# Side chains at work: a minibinder for a SLOG family protein

Our target was a SLOG family protein from Streptomyces: MRVIATGSRKWANALAVYDALWDVYQKQHAFHLVHGACATGADALAAQWFRVAGQYLGCTVETFPANWAGRGKAAGPERNRRMVNAGADLVLPFPLPEGTGTQMTMQYAKEMGIKVRVIEP

The starting minibinder was: FFKGLRKYFPNPKIYAARNGDYIAVNVVAKQADGKTYLILSYVYNVGTGELIVSLFEYKDAKIRDVLSDEDEKEFRKIFEAELEKIKKELQ

Co-folded model of the target and the binder:
């Protein structure tokens, strides 16, 4: 099972990220976690969960870092499109009201027919 | 479990599972400021006896800022005792 965690770089609610990822594990057992490798926010918390839980529970991880040097402001949206295009069984978006990147990514996932479970802050 | 550490782990959420020889436990608590979180992780290998303990702060809280050396010692003893109970439940 492929699960995309995607969200704001300002996401601070660690409980919401841990609760969402633990819920997936408890229902599906081992899964393949996919995230954007951002150093902060939802990606950072998902990466932390993998380091301290997921890897020992048989989970795997794949990252899609943005090419900031090569694409500038378009790097995040371009990376998010690549992530969704690689396919997933579930998208867990962690959106904040002031941001648009996560909303765009979850809308694109819906257009691709992927299940989306939005996580509130 | 959190009697001596209730100040730092008010209303904690506890997650635990076993996969093969590994028991993984995460304890997550929102701090009194309503904005920061403490995350305690324990990973134990029942085959080797290896224990990995990690404590994380998210958003500017540091464990040293909330625990004295004596409190940290007590925290570790309490956590290890609770983890023994969880290991029995998961075996």
């Amino acid at each position: 099972m492929r699960v995309i965690a995607t969200g704001s770089r300002k996401w601070a609610n660690a409980l919401a990220v841990y609760d969402a990822l633990w819920d997936v594990y408890q229902k599906q057992h081992a899964f393949h976690l996919v995230h954007g490798a951002c150093a902060t926010g939802a990606d950072a918390l998902a990466a932390q969960w993998f380091r301290v839980a997921g890897q020992y529970l048989g989970c795997t991880v794949e990252t899609f870092p943005a090419n900031w040097a090569g694409r500038g402001k378009a790097a995040g949206p371009e990376r998010n499109r690549r992530m969704v295009n690689a396919g997933a069984d579930l998208v867990l978006p962690f959106p904040l009201p002031e941001g648009t990147g996560t909303q765009m990514t979850m809308q694109y996932a819906k257009e691709m027919g992927i299940k989306v479970r939005v996580i509130e802050p | 479990f959190f009697k001596g550490l209730r100040k730092y782990f008010p209303n904690p959420k506890i997650y635990a599972a076993r996969n093969g020889d590994y028991i993984a436990v995460n304890v997550v608590a929102k701090q009194a400021d309503g904005k920061t979180y403490l995350i305690l992780s324990y990973v134990y290998n029942v085959g080797t006896g290896e224990l990995i303990v990690s404590l994380f702060e998210y958003k500017d809280a540091k464990i040293r800022d909330v625990l004295s050396d004596e409190d940290e010692k007590e925290f570790r003893k309490i956590f290890e005792a609770e983890l023994e109970k969880i290991k029995k439940e998961l075996q």

Every structure and outcome here was a computed prediction, with no measurement of binding behind it.

## The middle of the binder's sheet

Let's begin on the binder's third strand, where Ser41Asp was predicted to be harmful. Serine had hydrogen-bonded to the backbone of target Val52. Aspartate still touched that valine but lost the bond, perhaps because a carboxylate has no hydrogen to donate. The starting design remained the incumbent, the best so far and the basis for the next trial.

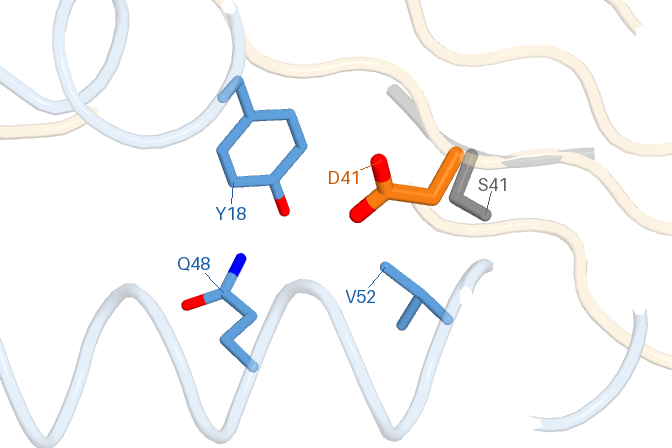
Ser41Asp, with the old side chain in gray, the new one in orange, and target Tyr18, Gln48 and Val52 in blue. Here and below, any dashes link polar atoms that lie close in one sampled model; the text follows the consensus of the predictions, so the two can differ.

On the second strand, Ala24Lys was predicted to destabilize the complex severely. Alanine had rested against target Leu57, and with lysine the binder could not be placed reliably at all. A long, charged side chain probably had no room against that hydrophobic surface.

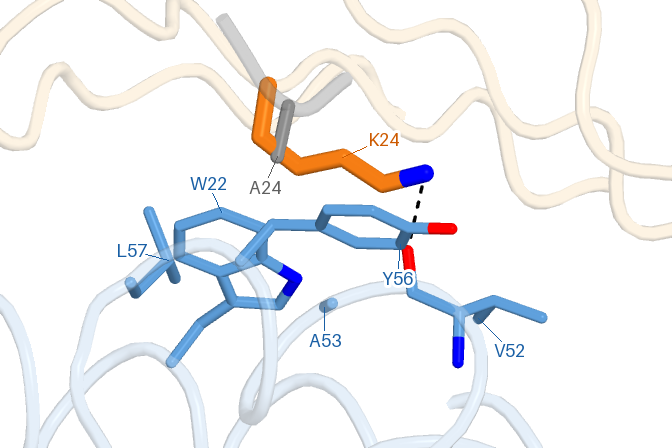
Ala24Lys beside target Trp22, Tyr56 and Leu57.

Next came Asn19Ile, on the first strand, predicted to be very harmful. Asparagine had done two jobs, touching target Leu57 and hydrogen-bonding to the backbone of target Tyr56. Isoleucine could do only the first, which suggested that the polar amide mattered.

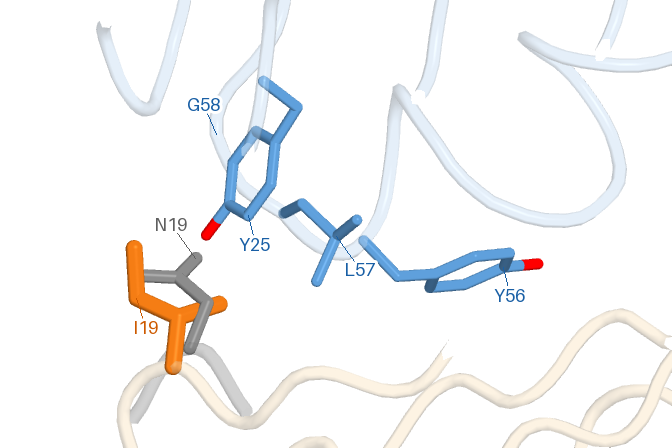
Asn19Ile near target Tyr25, Tyr56 and Leu57.

For Ile39Trp, on the third strand, the prediction was strong destabilization. Isoleucine had touched target Ala14 and Tyr18, whereas tryptophan reached Tyr18, Gln48, Trp49 and Val52. But notice the cost elsewhere: binder Tyr58 lost its hydrogen bonds to the target backbone at Trp11 and Gly41. The bulky ring may have unseated its neighbours.

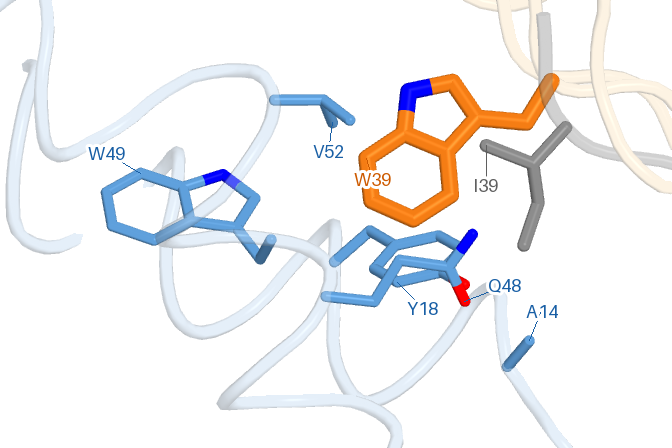
Ile39Trp among target Ala14, Tyr18, Gln48, Trp49 and Val52.

Back on the first strand, Ala17Ile was predicted to be harmful. Both side chains met target Trp22 and Tyr25, but binder Ala24 now lost touch with target Leu57. The branched residue may have held the sheet away from the target.

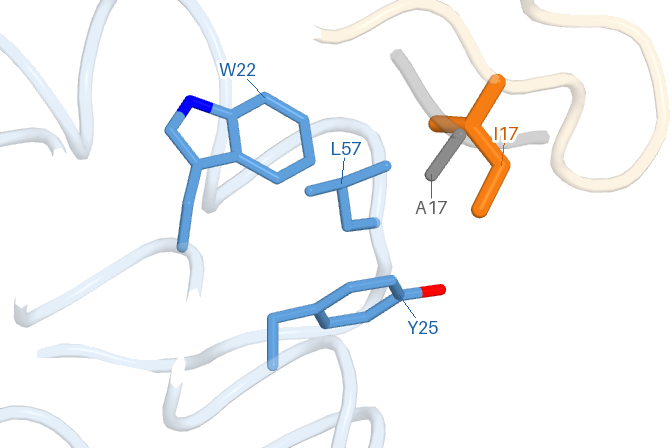
Ala17Ile with target Trp22, Tyr25 and Leu57.

Asn26Gln lengthened a second-strand side chain by one carbon and was predicted to destabilize the complex. Glutamine kept the contacts with target Tyr18 and Trp22, including the hydrogen bond to the tryptophan. However, binder Ser41 lost its bond to target Val52, so the longer amide may have shifted the fit.

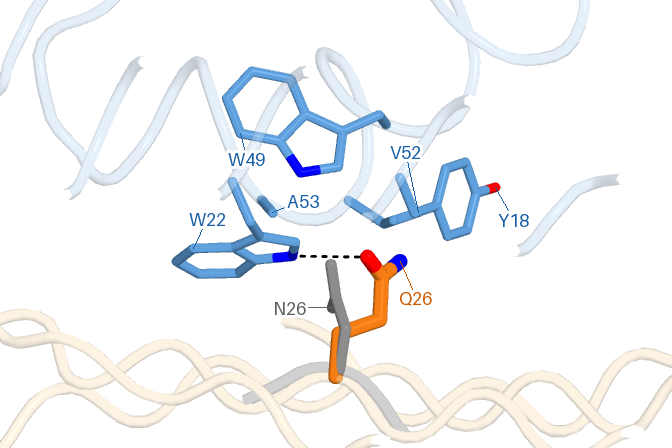
Asn26Gln facing target Tyr18, Trp22 and Val52.

## The rim of the interface

Tyr37Lys, on the third strand, was predicted to be harmful. Tyrosine had lain across target Asn13, Ala14 and Leu15, hydrogen-bonding to Asn13, while lysine found no lasting partner. A flexible chain apparently could not replace a broad ring at the start of this target helix.

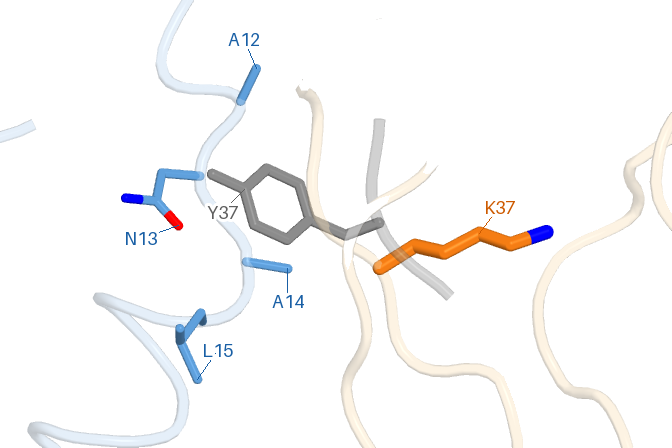
Tyr37Lys near target Asn13, Ala14 and Leu15.

The first-strand substitution Arg18Ala was predicted to be harmless, with no real gain, so the incumbent stayed. Arginine had only grazed target Tyr25, and alanine grazed Tyr25 and Leu57. The long, charged side chain seemed to have contributed little.

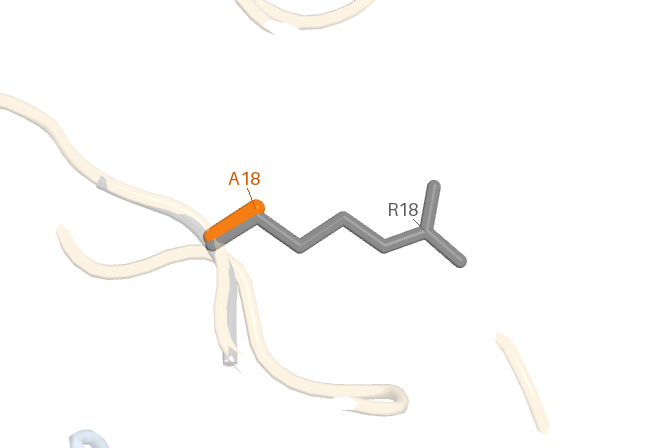
Arg18Ala, with no target residue near enough to be drawn.

On the fourth strand, Phe56Met was predicted to leave stability about unchanged, and it was not kept. Phenylalanine had leaned on target Gln48 and Val52, while methionine made no persistent contact. The ring therefore looked dispensable.

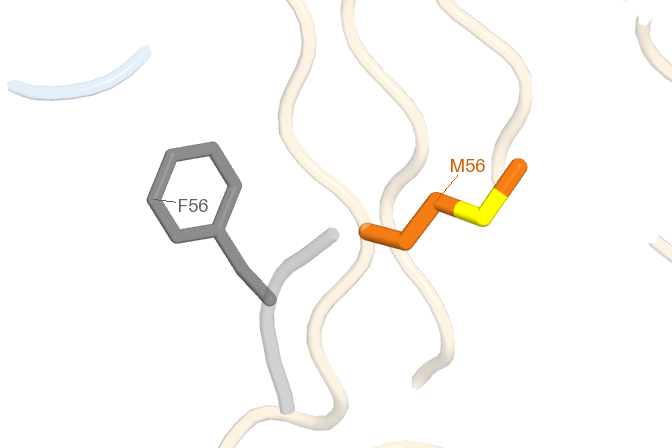
Phe56Met, with the old binder laid onto the new pose and no target residue near enough to be drawn.

At the same position, Phe56Lys was predicted to stabilize the complex, and this design became the incumbent. Lysine itself only brushed target Gln48. Further along, though, binder Ala61 now met target Lys10, and binder Ile63 met target Ala44 and Leu45. Since methionine had brought no gain, removing the ring was not the whole story. Lysine's comfort in water may have let this edge settle differently.

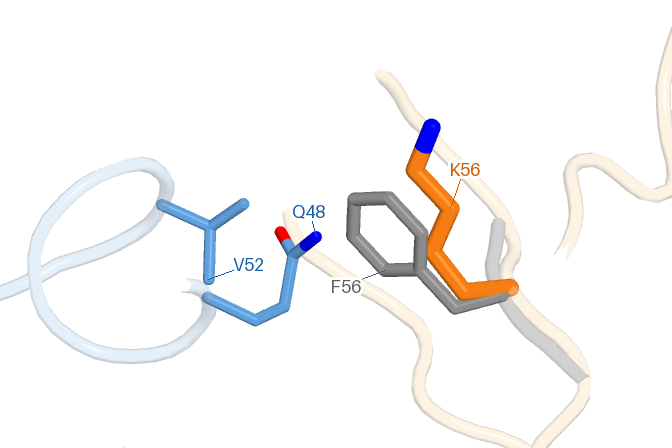
Phe56Lys beside target Gln48 and Val52.

## The strands along the target's helices

With Lys56 carried forward, Ala16Ile on the first strand was predicted to be very harmful. Alanine had skimmed target Trp22 and Gln26, and isoleucine skimmed only Trp22. Binder Tyr58 lost contacts with target Trp11, Ala12 and Ala14, but the local contacts did not explain so large an effect.

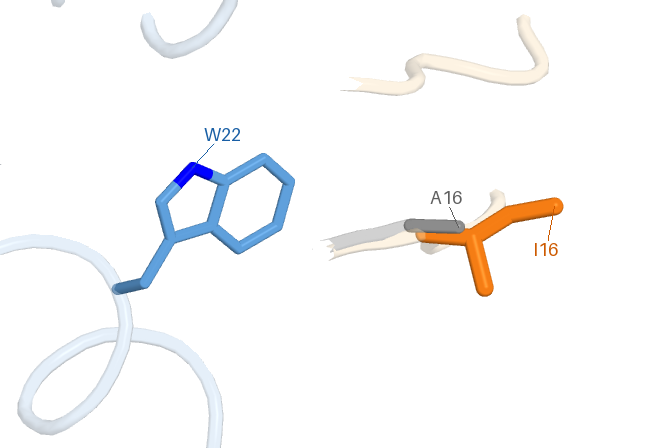
Ala16Ile next to target Trp22.

What about exchanging isomers on the third strand? Ile39Leu was predicted to destabilize the complex. Leucine kept the contact with target Tyr18 and added Gln48, while binder Tyr58 lost its hydrogen bond to target Trp11. Tryptophan had done likewise, suggesting that isoleucine's particular shape suited this spot.

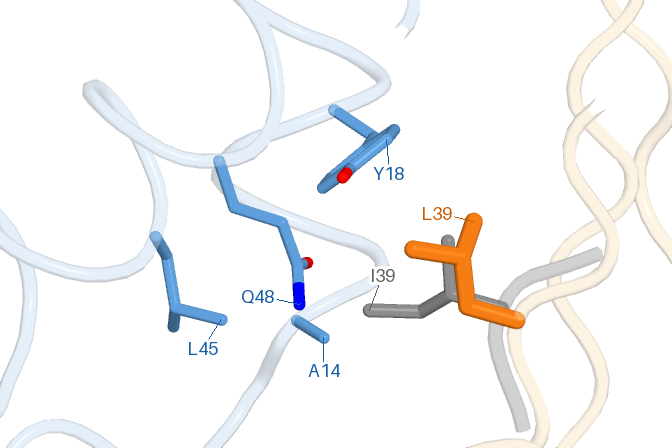
Ile39Leu among target Ala14, Tyr18, Leu45 and Gln48.

Further along that strand, Val43Pro was predicted to be severely harmful. Valine had sat against target Tyr56, and the proline variant had no dependable bound arrangement. Proline restricts the backbone and lacks the amide hydrogen that pairs strands, so it may have damaged the sheet itself.

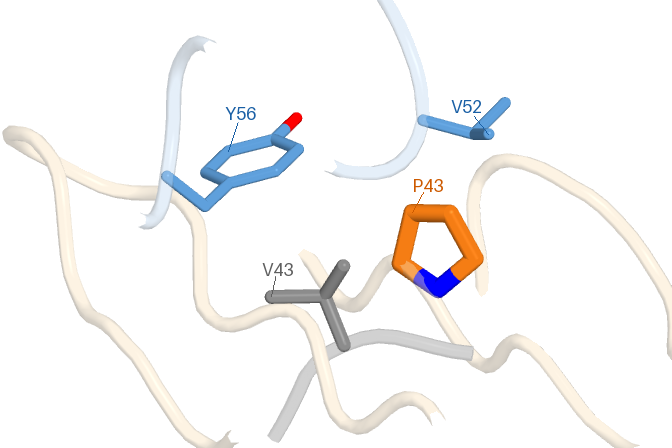
Val43Pro with target Val52 and Tyr56.

On the fifth strand, Ile63Arg was predicted to destabilize the complex. Isoleucine had nestled against target Ala44, Leu45 and Gln48, and arginine held on to none of them. This largely nonpolar patch probably offered little to a charged group.

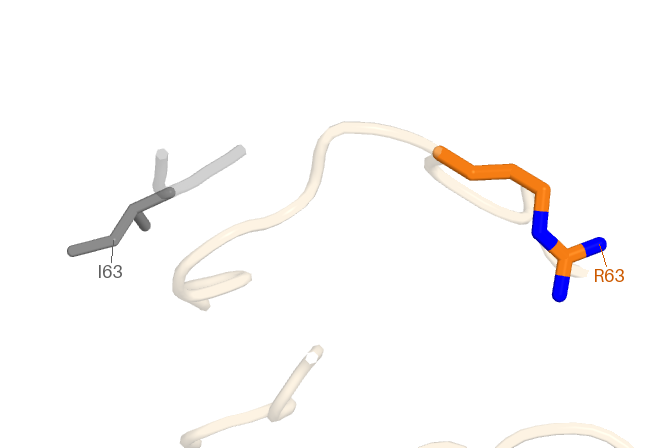
Ile63Arg, with the old binder overlaid on the new pose and no target residue close enough to appear.

The next trial, Tyr15Ile on the first strand, was predicted to be highly destabilizing. Tyrosine had touched target Leu15, Asp19 and Trp22 and hydrogen-bonded to the aspartate. With isoleucine the binder sat differently, placing this residue against target Tyr56 and Leu57. The ring and its hydroxyl had likely helped set the binder's orientation.

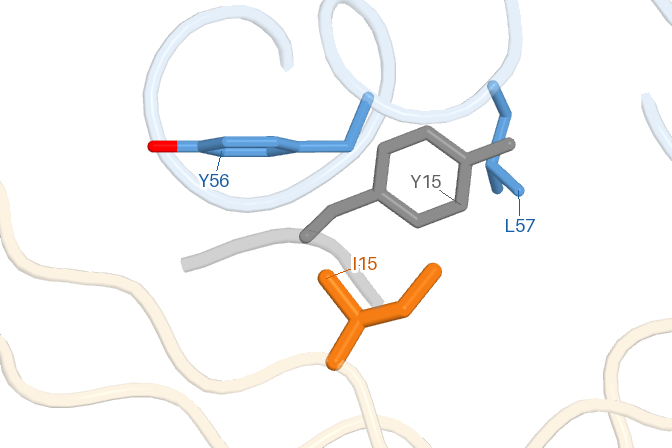
Tyr15Ile near target Tyr56 and Leu57, with the old binder laid onto the new pose.

Ser41Ala, on the third strand, was predicted to be harmful. In this incumbent, serine simply touched target Val52, as did alanine, so we cannot blame a lost hydrogen bond there. Binder Tyr58 again lost contacts, for no evident local reason. Serine had now fared better than both a charged and a nonpolar replacement.

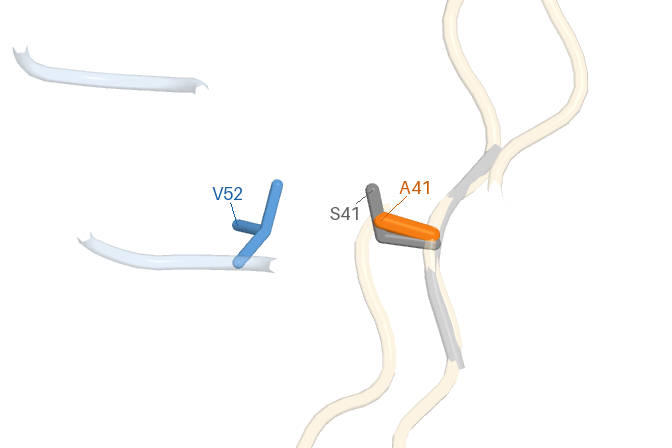
Ser41Ala beside target Val52.

## The loop between the fourth and fifth strands

Ala61Ser was predicted to be helpful, and it joined Lys56 in the incumbent. Alanine had merely touched target Lys10. Serine kept that contact and hydrogen-bonded to the backbone of target Arg9 and Lys10, while its own backbone bonded to that of target Gly41. Loops often leave backbone groups free, which may explain why a polar residue suited this place.

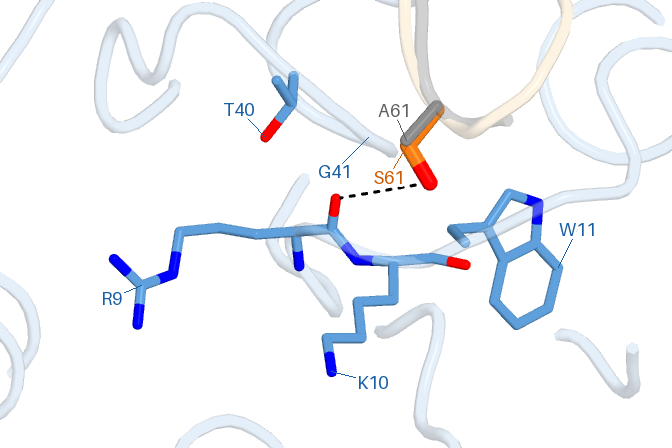
Ala61Ser with target Arg9, Lys10 and Gly41.

Ser61Gln was predicted to be harmless but no better, so serine stayed. Glutamine lost the hydrogen bonds to target Arg9 and Lys10, yet still touched Lys10 and kept the backbone bond to Gly41. That shared bond may therefore have mattered more than serine's hydroxyl.

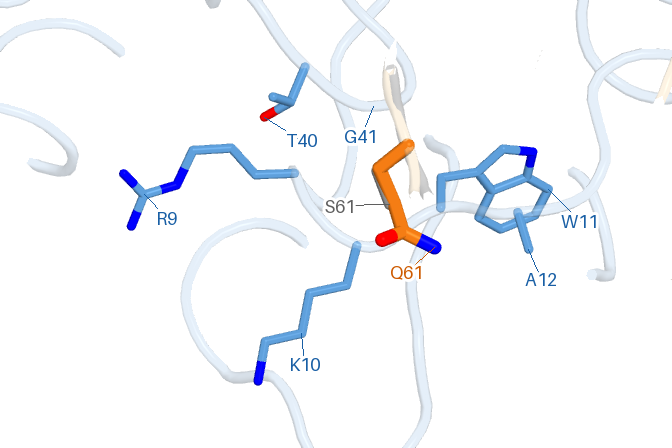
Ser61Gln with target Arg9, Lys10 and Gly41.

## The whole interface

The best design carried Phe56Lys and Ala61Ser and was predicted to form a far more stable complex than the starting binder.

Its sequence was: FFKGLRKYFPNPKIYAARNGDYIAVNVVAKQADGKTYLILSYVYNVGTGELIVSLKEYKDSKIRDVLSDEDEKEFRKIFEAELEKIKKELQ

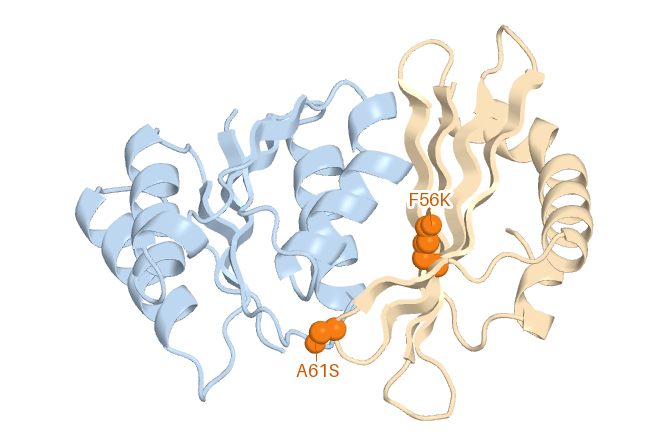
The final complex, with the target in pale blue, the binder in pale orange, and the side chains that differ from the start as orange spheres.

So what did this target want? The predictions favored a sheet with tyrosines at binder positions 15 and 37, each combining a broad ring with a hydrogen bond, to target Asp19 and Asn13 respectively. They favored short amides at binder positions 19 and 26, and small residues where room seemed limited: alanine at 16, 17 and 24, and serine at 41. The binder's branched hydrophobic residues Ile39, Val43 and Ile63 covered target Tyr18, Tyr56 and the patch around Leu45.

At the binder's edge, the predictions preferred lysine at 56 and a polar residue, serine or glutamine, at 61. Binder Tyr58 lost contacts around target Trp11 in many harmful trials, though also in a harmless one, so such a loss was only a warning sign. The things to avoid were extra bulk in the close-fitting sheet, charge against nonpolar patches, proline within a strand, and trading a hydrogen-bonding side chain for a purely hydrophobic one.